Biochemist: The target is a bacterial TFIIS-type domain-containing protein: MSELIKEIQNGRILKNNGSWMYCNKCDKTVGYLCYSTYQDFQFDFICKCGNKGSFRLKYQTENGLTKPNEELKTVKNRLCCPNDDSPLFTIVDKNIEKVKYKVTCKKCSTTYEN

The starting design is a 69-residue minibinder: NRIRRLVDEGKRKVDNGESARKILNEFEDYAEEVDRKLMYYVYPAIHAYFNGDKRAFFMYLDKLLKAAQ

Where do they meet?

Structural biologist: The binder's helix 2 faces the target's Lys76, Asn77, Arg78 and Asp85. Helix 3 lies across target strand residues Trp20, Tyr32 and Thr90 and loop residues Cys34 and Pro87, while helix 4 reaches Asn17. All structures and outcomes here are computed, not measured. Each trial is compared with the reference, the best design so far.

Biochemist: Would E28Q with Y40K strengthen the binder's grip?

Structural biologist: No, the predicted grip is far weaker, with no reliable binding mode. In the reference, binder Glu28 forms a salt bridge with target Arg78 and hydrogen-bonds to Asn77's backbone, while binder Tyr40 rests on target Trp20. Glutamine lacks the charge and lysine the ring; either could matter.

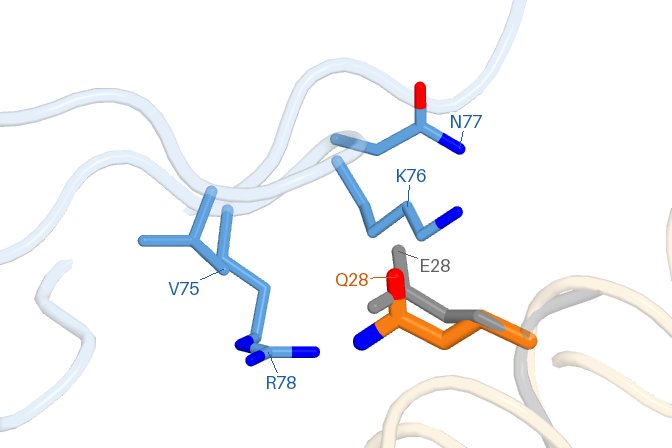
E28Q overlaid on the reference pose near target Lys76, Asn77 and Arg78, with the old side chain gray, the new orange and target residues blue. Only one of the repeated predictions is pictured each time, with dashes for its possible hydrogen bonds; the text goes by what most predictions agree on, which may be fewer bonds.

Biochemist: Do E32K and I46V cost us any binding?

Structural biologist: Yes, a great deal is predicted lost, and the placement becomes uncertain. Binder Glu32 only grazes target Asn77, but Ile46 sits against target Arg78 and Pro87. Valine may leave a gap, and lysine may suit this basic patch poorly.

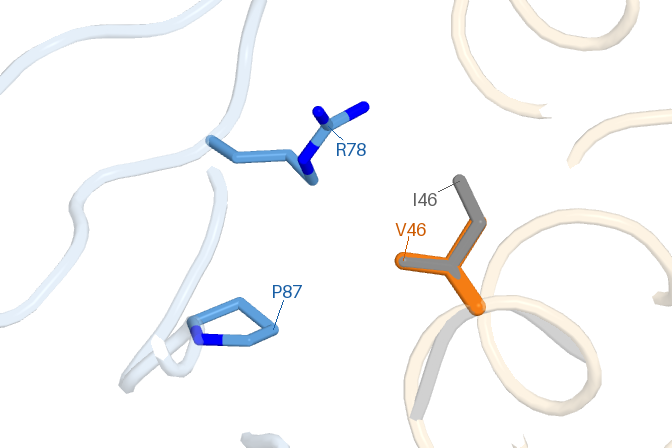
I46V overlaid on the reference pose beside target Arg78 and Pro87.

Biochemist: Good or bad for binding: R21N with E28K?

Structural biologist: Very bad, as modelled, with no convincing complex. Binder Arg21 and Glu28 pair with target Asp85 and Arg78 respectively. Neither salt bridge can survive, and the lysine would face a like charge.

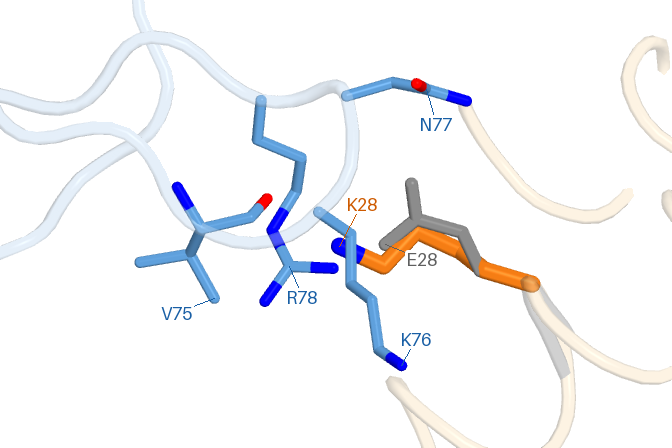
E28K overlaid on the reference pose near target Lys76 and Arg78.

Biochemist: Would E28Y with E32Q tighten the hold?

Structural biologist: No, the expected hold weakens sharply, and no pose is dependable. Binder Glu32 makes little contact, so I suspect the missing Glu28 charge beside target Arg78, which tyrosine cannot supply.

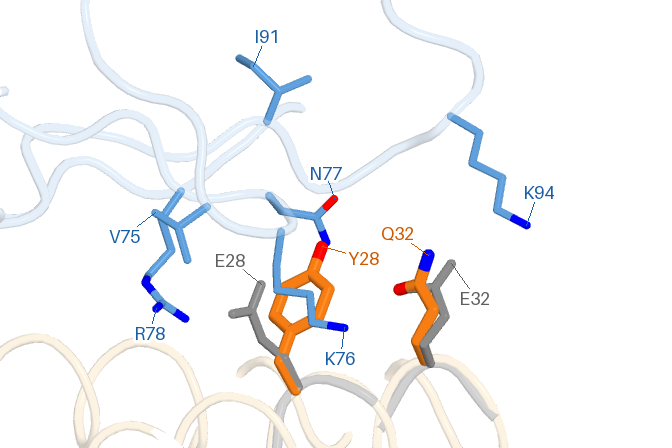
E28Y and E32Q overlaid on the reference pose near target Asn77, Arg78 and Lys94.

Biochemist: Is there a cost to N25W with Y43W?

Structural biologist: Yes, a large predicted loss, with the fit unresolved. Binder Asn25 hydrogen-bonds to target Arg78. Binder Tyr43 nestles among the target's Trp20, Tyr32, Arg78 and Thr90 and hydrogen-bonds to Asn77. Tryptophan may fit neither spot.

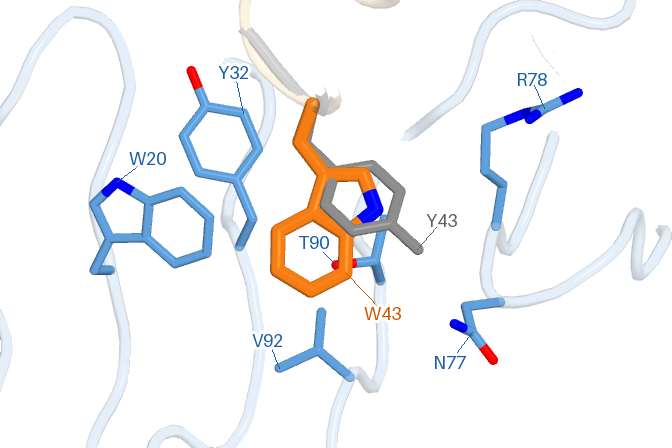
Y43W overlaid on the reference pose among target Trp20, Tyr32, Asn77 and Thr90.

Biochemist: Y43R with F50W: good or bad?

Structural biologist: Very bad in the prediction, which settles on no pose. Arginine would bring charge into binder Tyr43's partly aromatic pocket. Binder Phe50 covers the target's Asp85, Ser86 and Pro87, where tryptophan might be too bulky.

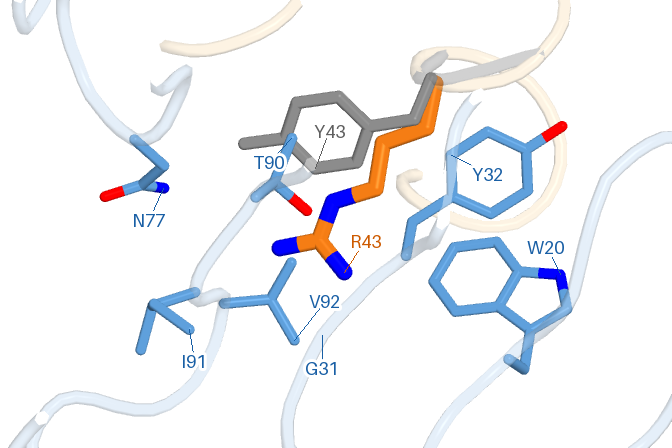
Y43R overlaid on the reference pose near target Trp20, Tyr32 and Thr90.

Biochemist: Would N25D with E28K strengthen binding?

Structural biologist: No, computed binding falls steeply, leaving no trustworthy arrangement. Both binder positions contact target Lys76 and Arg78. Aspartate should complement them, but lysine replaces a salt bridge with likely repulsion.

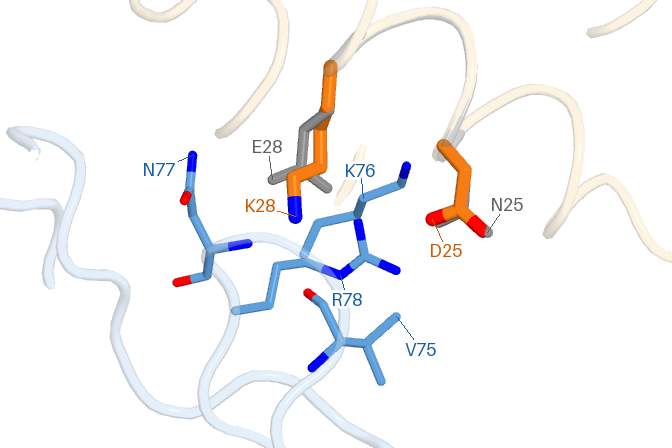
N25D and E28K overlaid on the reference pose beside target Lys76 and Arg78.

Biochemist: Do E28K, Y40F and P44K cost anything?

Structural biologist: Yes, predicted binding drops heavily, and the docking is uncertain. Besides the charge reversal, a long lysine replaces the binder's compact Pro44 against target Trp20 and Tyr32. Phenylalanine keeps a ring for Trp20, but its own effect is hidden.

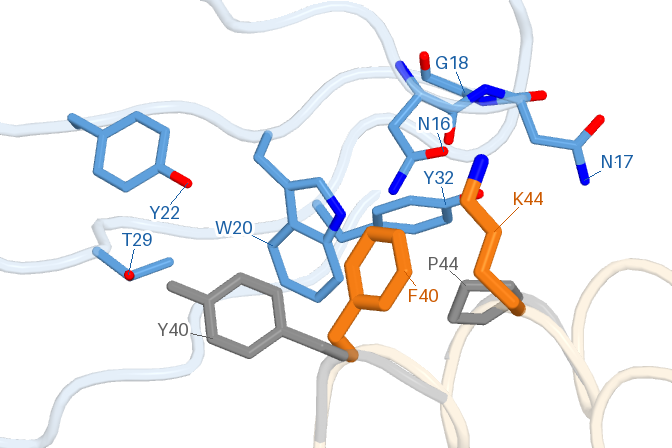
Y40F and P44K overlaid on the reference pose near target Trp20 and Tyr32.

Biochemist: Good or bad: N25P, Y40K and N51F?

Structural biologist: Bad, by prediction, with no secure pose. Proline cannot make binder Asn25's hydrogen bond to target Arg78 and may distort helix 2. Lysine removes the ring against target Trp20, while binder Asn51 only brushes target Tyr35 to begin with.

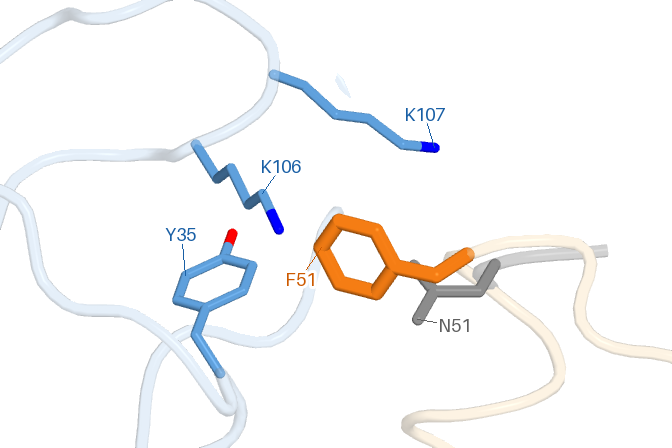
N51F near target Tyr35, Lys106 and Lys107.

Biochemist: Would N25E, E28Q and Y60L improve the grip?

Structural biologist: No, the modelled grip is much weaker and its geometry doubtful. An acid at binder position 25 apparently cannot rescue this combination, which neutralizes Glu28 and removes binder Tyr60's hydrogen bond to target Asn17.

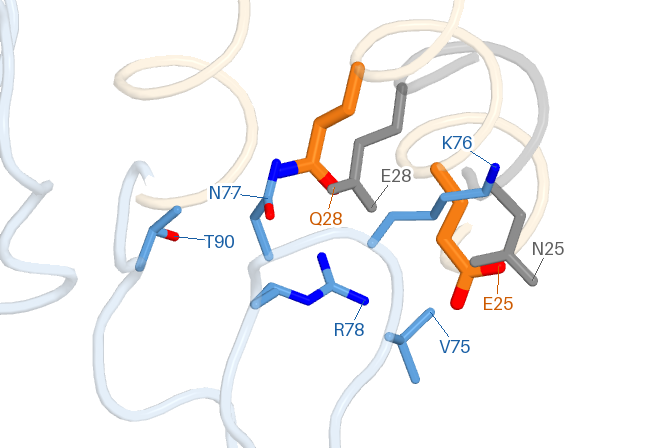
N25E and E28Q beside target Lys76, Asn77 and Arg78.

Biochemist: Do R21Y and M39Y cost us binding?

Structural biologist: No, they gain predicted binding. Binder Tyr21 gives up the salt bridge but still leans on target Asp85. Where Met39 hardly reached the target, Tyr39 hydrogen-bonds to Asn77 and contacts Val92. Binder Tyr40 also gains a hydrogen bond to target Asn16. The added contacts plausibly outweigh the lost charge pair. Both substitutions enter the reference.

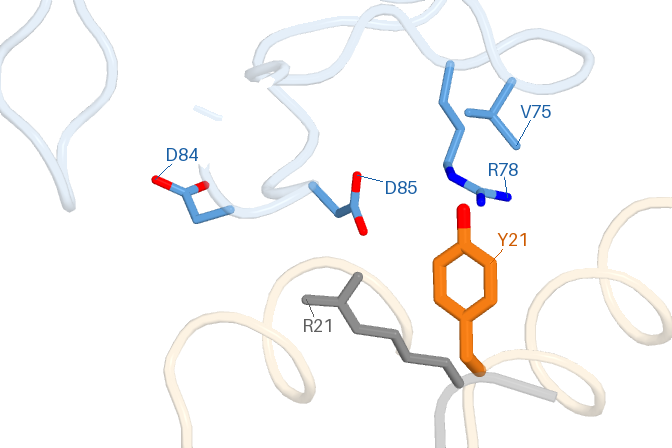
R21Y near target Arg78, Asp84 and Asp85.

Biochemist: Good or bad: E28W, R36L and H47F?

Structural biologist: Very bad, as computed, with no credible pose. Binder Glu28's salt bridge goes again, along with the side chains of Arg36 and His47, residues that hydrogen-bond to the target backbone at Val92 and Cys34 respectively. Their shares cannot be separated.

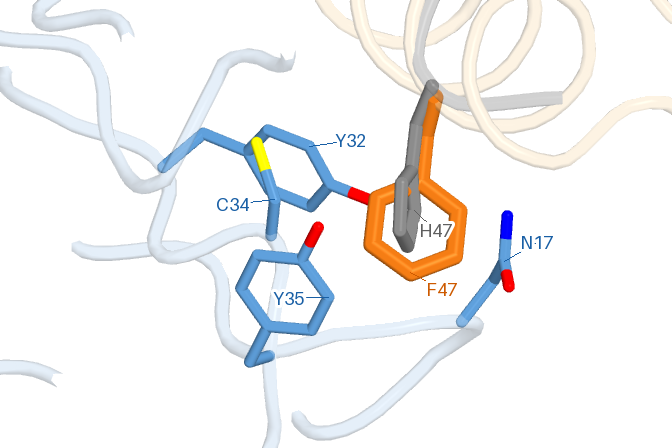
H47F overlaid on the reference pose near target Tyr32, Cys34 and Tyr35.

Biochemist: Would D29V, E32N and Y43L strengthen the hold?

Structural biologist: No, the predicted hold is far weaker, and the orientation unclear. Valine forfeits binder Asp29's salt bridge to target Lys76, and leucine lacks Tyr43's ring and hydroxyl. Both seem likelier causes than changing the peripheral Glu32.

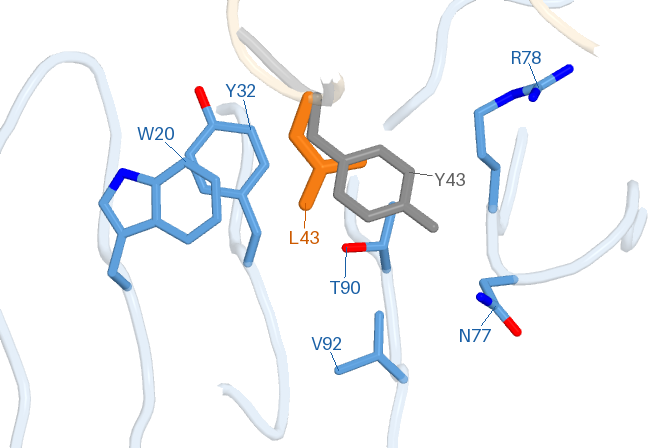
Y43L overlaid on the reference pose among target Trp20, Tyr32, Asn77 and Val92.

Biochemist: Do we pay anything for Y40N, H47F and F50Y?

Structural biologist: Yes, binding is predicted to fall. Binder Asn40 loses the hydrogen bond to target Asn16 and scarcely reaches Trp20. Binder Phe47 adds contact with target Tyr35 but drops the bond to Cys34's backbone. Binder Tyr50 keeps target Ser86 and Pro87 but loses Asp85 and the backbone bond to Lys107.

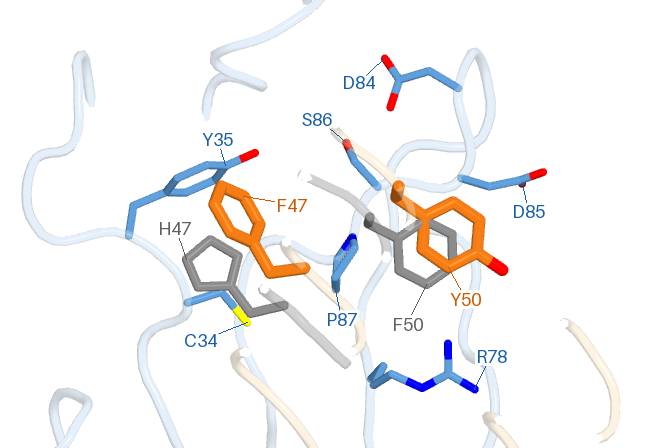
H47F and F50Y near target Cys34, Tyr35, Ser86 and Pro87.

Biochemist: Good or bad: N25D with Y60L?

Structural biologist: Very good, in the model. Binder Asp25 turns a hydrogen bond with target Arg78 into a salt bridge, still touching Lys76. Binder Leu60 largely lets go of target Asn17, which binder Pro44 now contacts. The extra charge pair is a plausible cause, though neither substitution is tested alone. Each appeared earlier in a losing design that also replaced Glu28. Both join the reference.

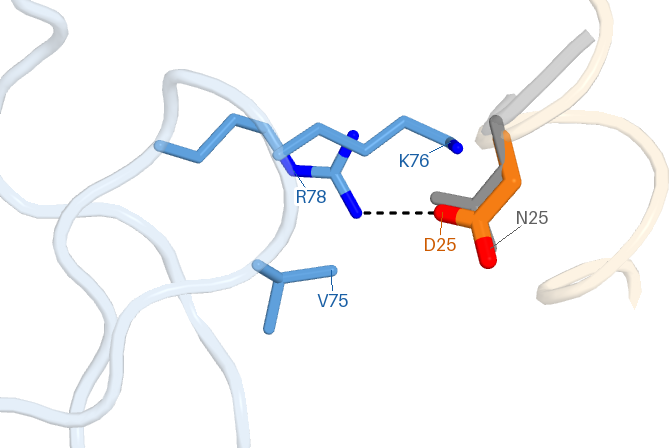
N25D beside target Val75, Lys76 and Arg78.

Biochemist: Would K22E, R36F and H47L tighten the grip?

Structural biologist: Yes, the predicted grip strengthens. Binder Phe36 lies against target Thr29 and Val92, where arginine by now only skimmed Val92. Binder Leu47 keeps the contact with target Cys34, and position 22 has no stable contact either way. The new hydrophobic packing may explain the gain, although binder Pro44 slips off target Trp20 and Asp29 packs less against Lys76. All three are carried forward.

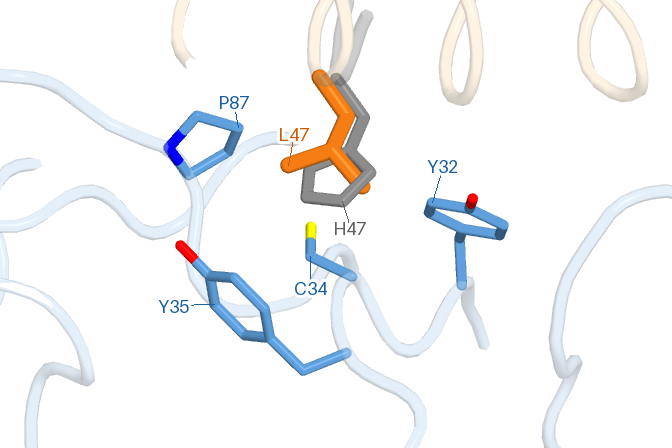
H47L near target Tyr32, Cys34 and Pro87.

Biochemist: Do F36Y and L47R cost anything?

Structural biologist: Yes, expected binding declines. Binder Tyr36 loses hold of target Thr29 and Val92, and binder Phe50 loses its backbone bond to Lys107. Binder Arg47 hydrogen-bonds to target Tyr32 and Cys34's backbone, and Glu32 pairs with target Lys94, but these polar gains apparently do not compensate.

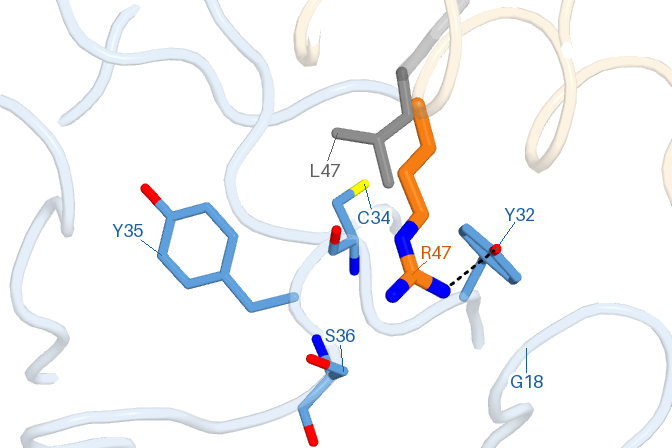
L47R near target Tyr32, Cys34 and Tyr35.

Biochemist: Which design comes out best?

Structural biologist: The one carrying R21Y, K22E, N25D, R36F, M39Y, H47L and Y60L, predicted with a confident interface to bind far better than the start: NRIRRLVDEGKRKVDNGESAYEILDEFEDYAEEVDFKLYYYVYPAILAYFNGDKRAFFMLLDKLLKAAQ

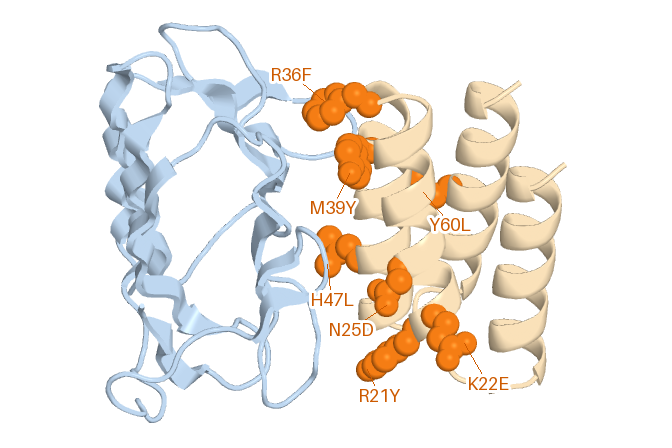
The final complex, with the target pale blue, the binder pale orange and side chains that differ from the start as orange spheres.

Biochemist: So what does this target want?

Structural biologist: The predictions favor acids at binder positions 25, 28 and 29, facing target Lys76 and Arg78. Along helix 3 they favor Tyr43 in the pocket by target Trp20 and Tyr32, Tyr39 bonding to Asn77, Tyr40 on Trp20, Phe36 against Thr29 and Val92, and Phe50 over Pro87. Binder Pro44, Ile46 and Leu47 supply nonpolar packing, and tyrosine serves at position 21 beside target Asp85.

Substitutions always come in groups, so single-position preferences remain inferences. Still, every design replacing binder Glu28 or Tyr43 is predicted far worse. The predictions favor leaving those alone, keeping positive charge away from the target's basic patch, and not trading hydrophobic packing for extra hydrogen bonds.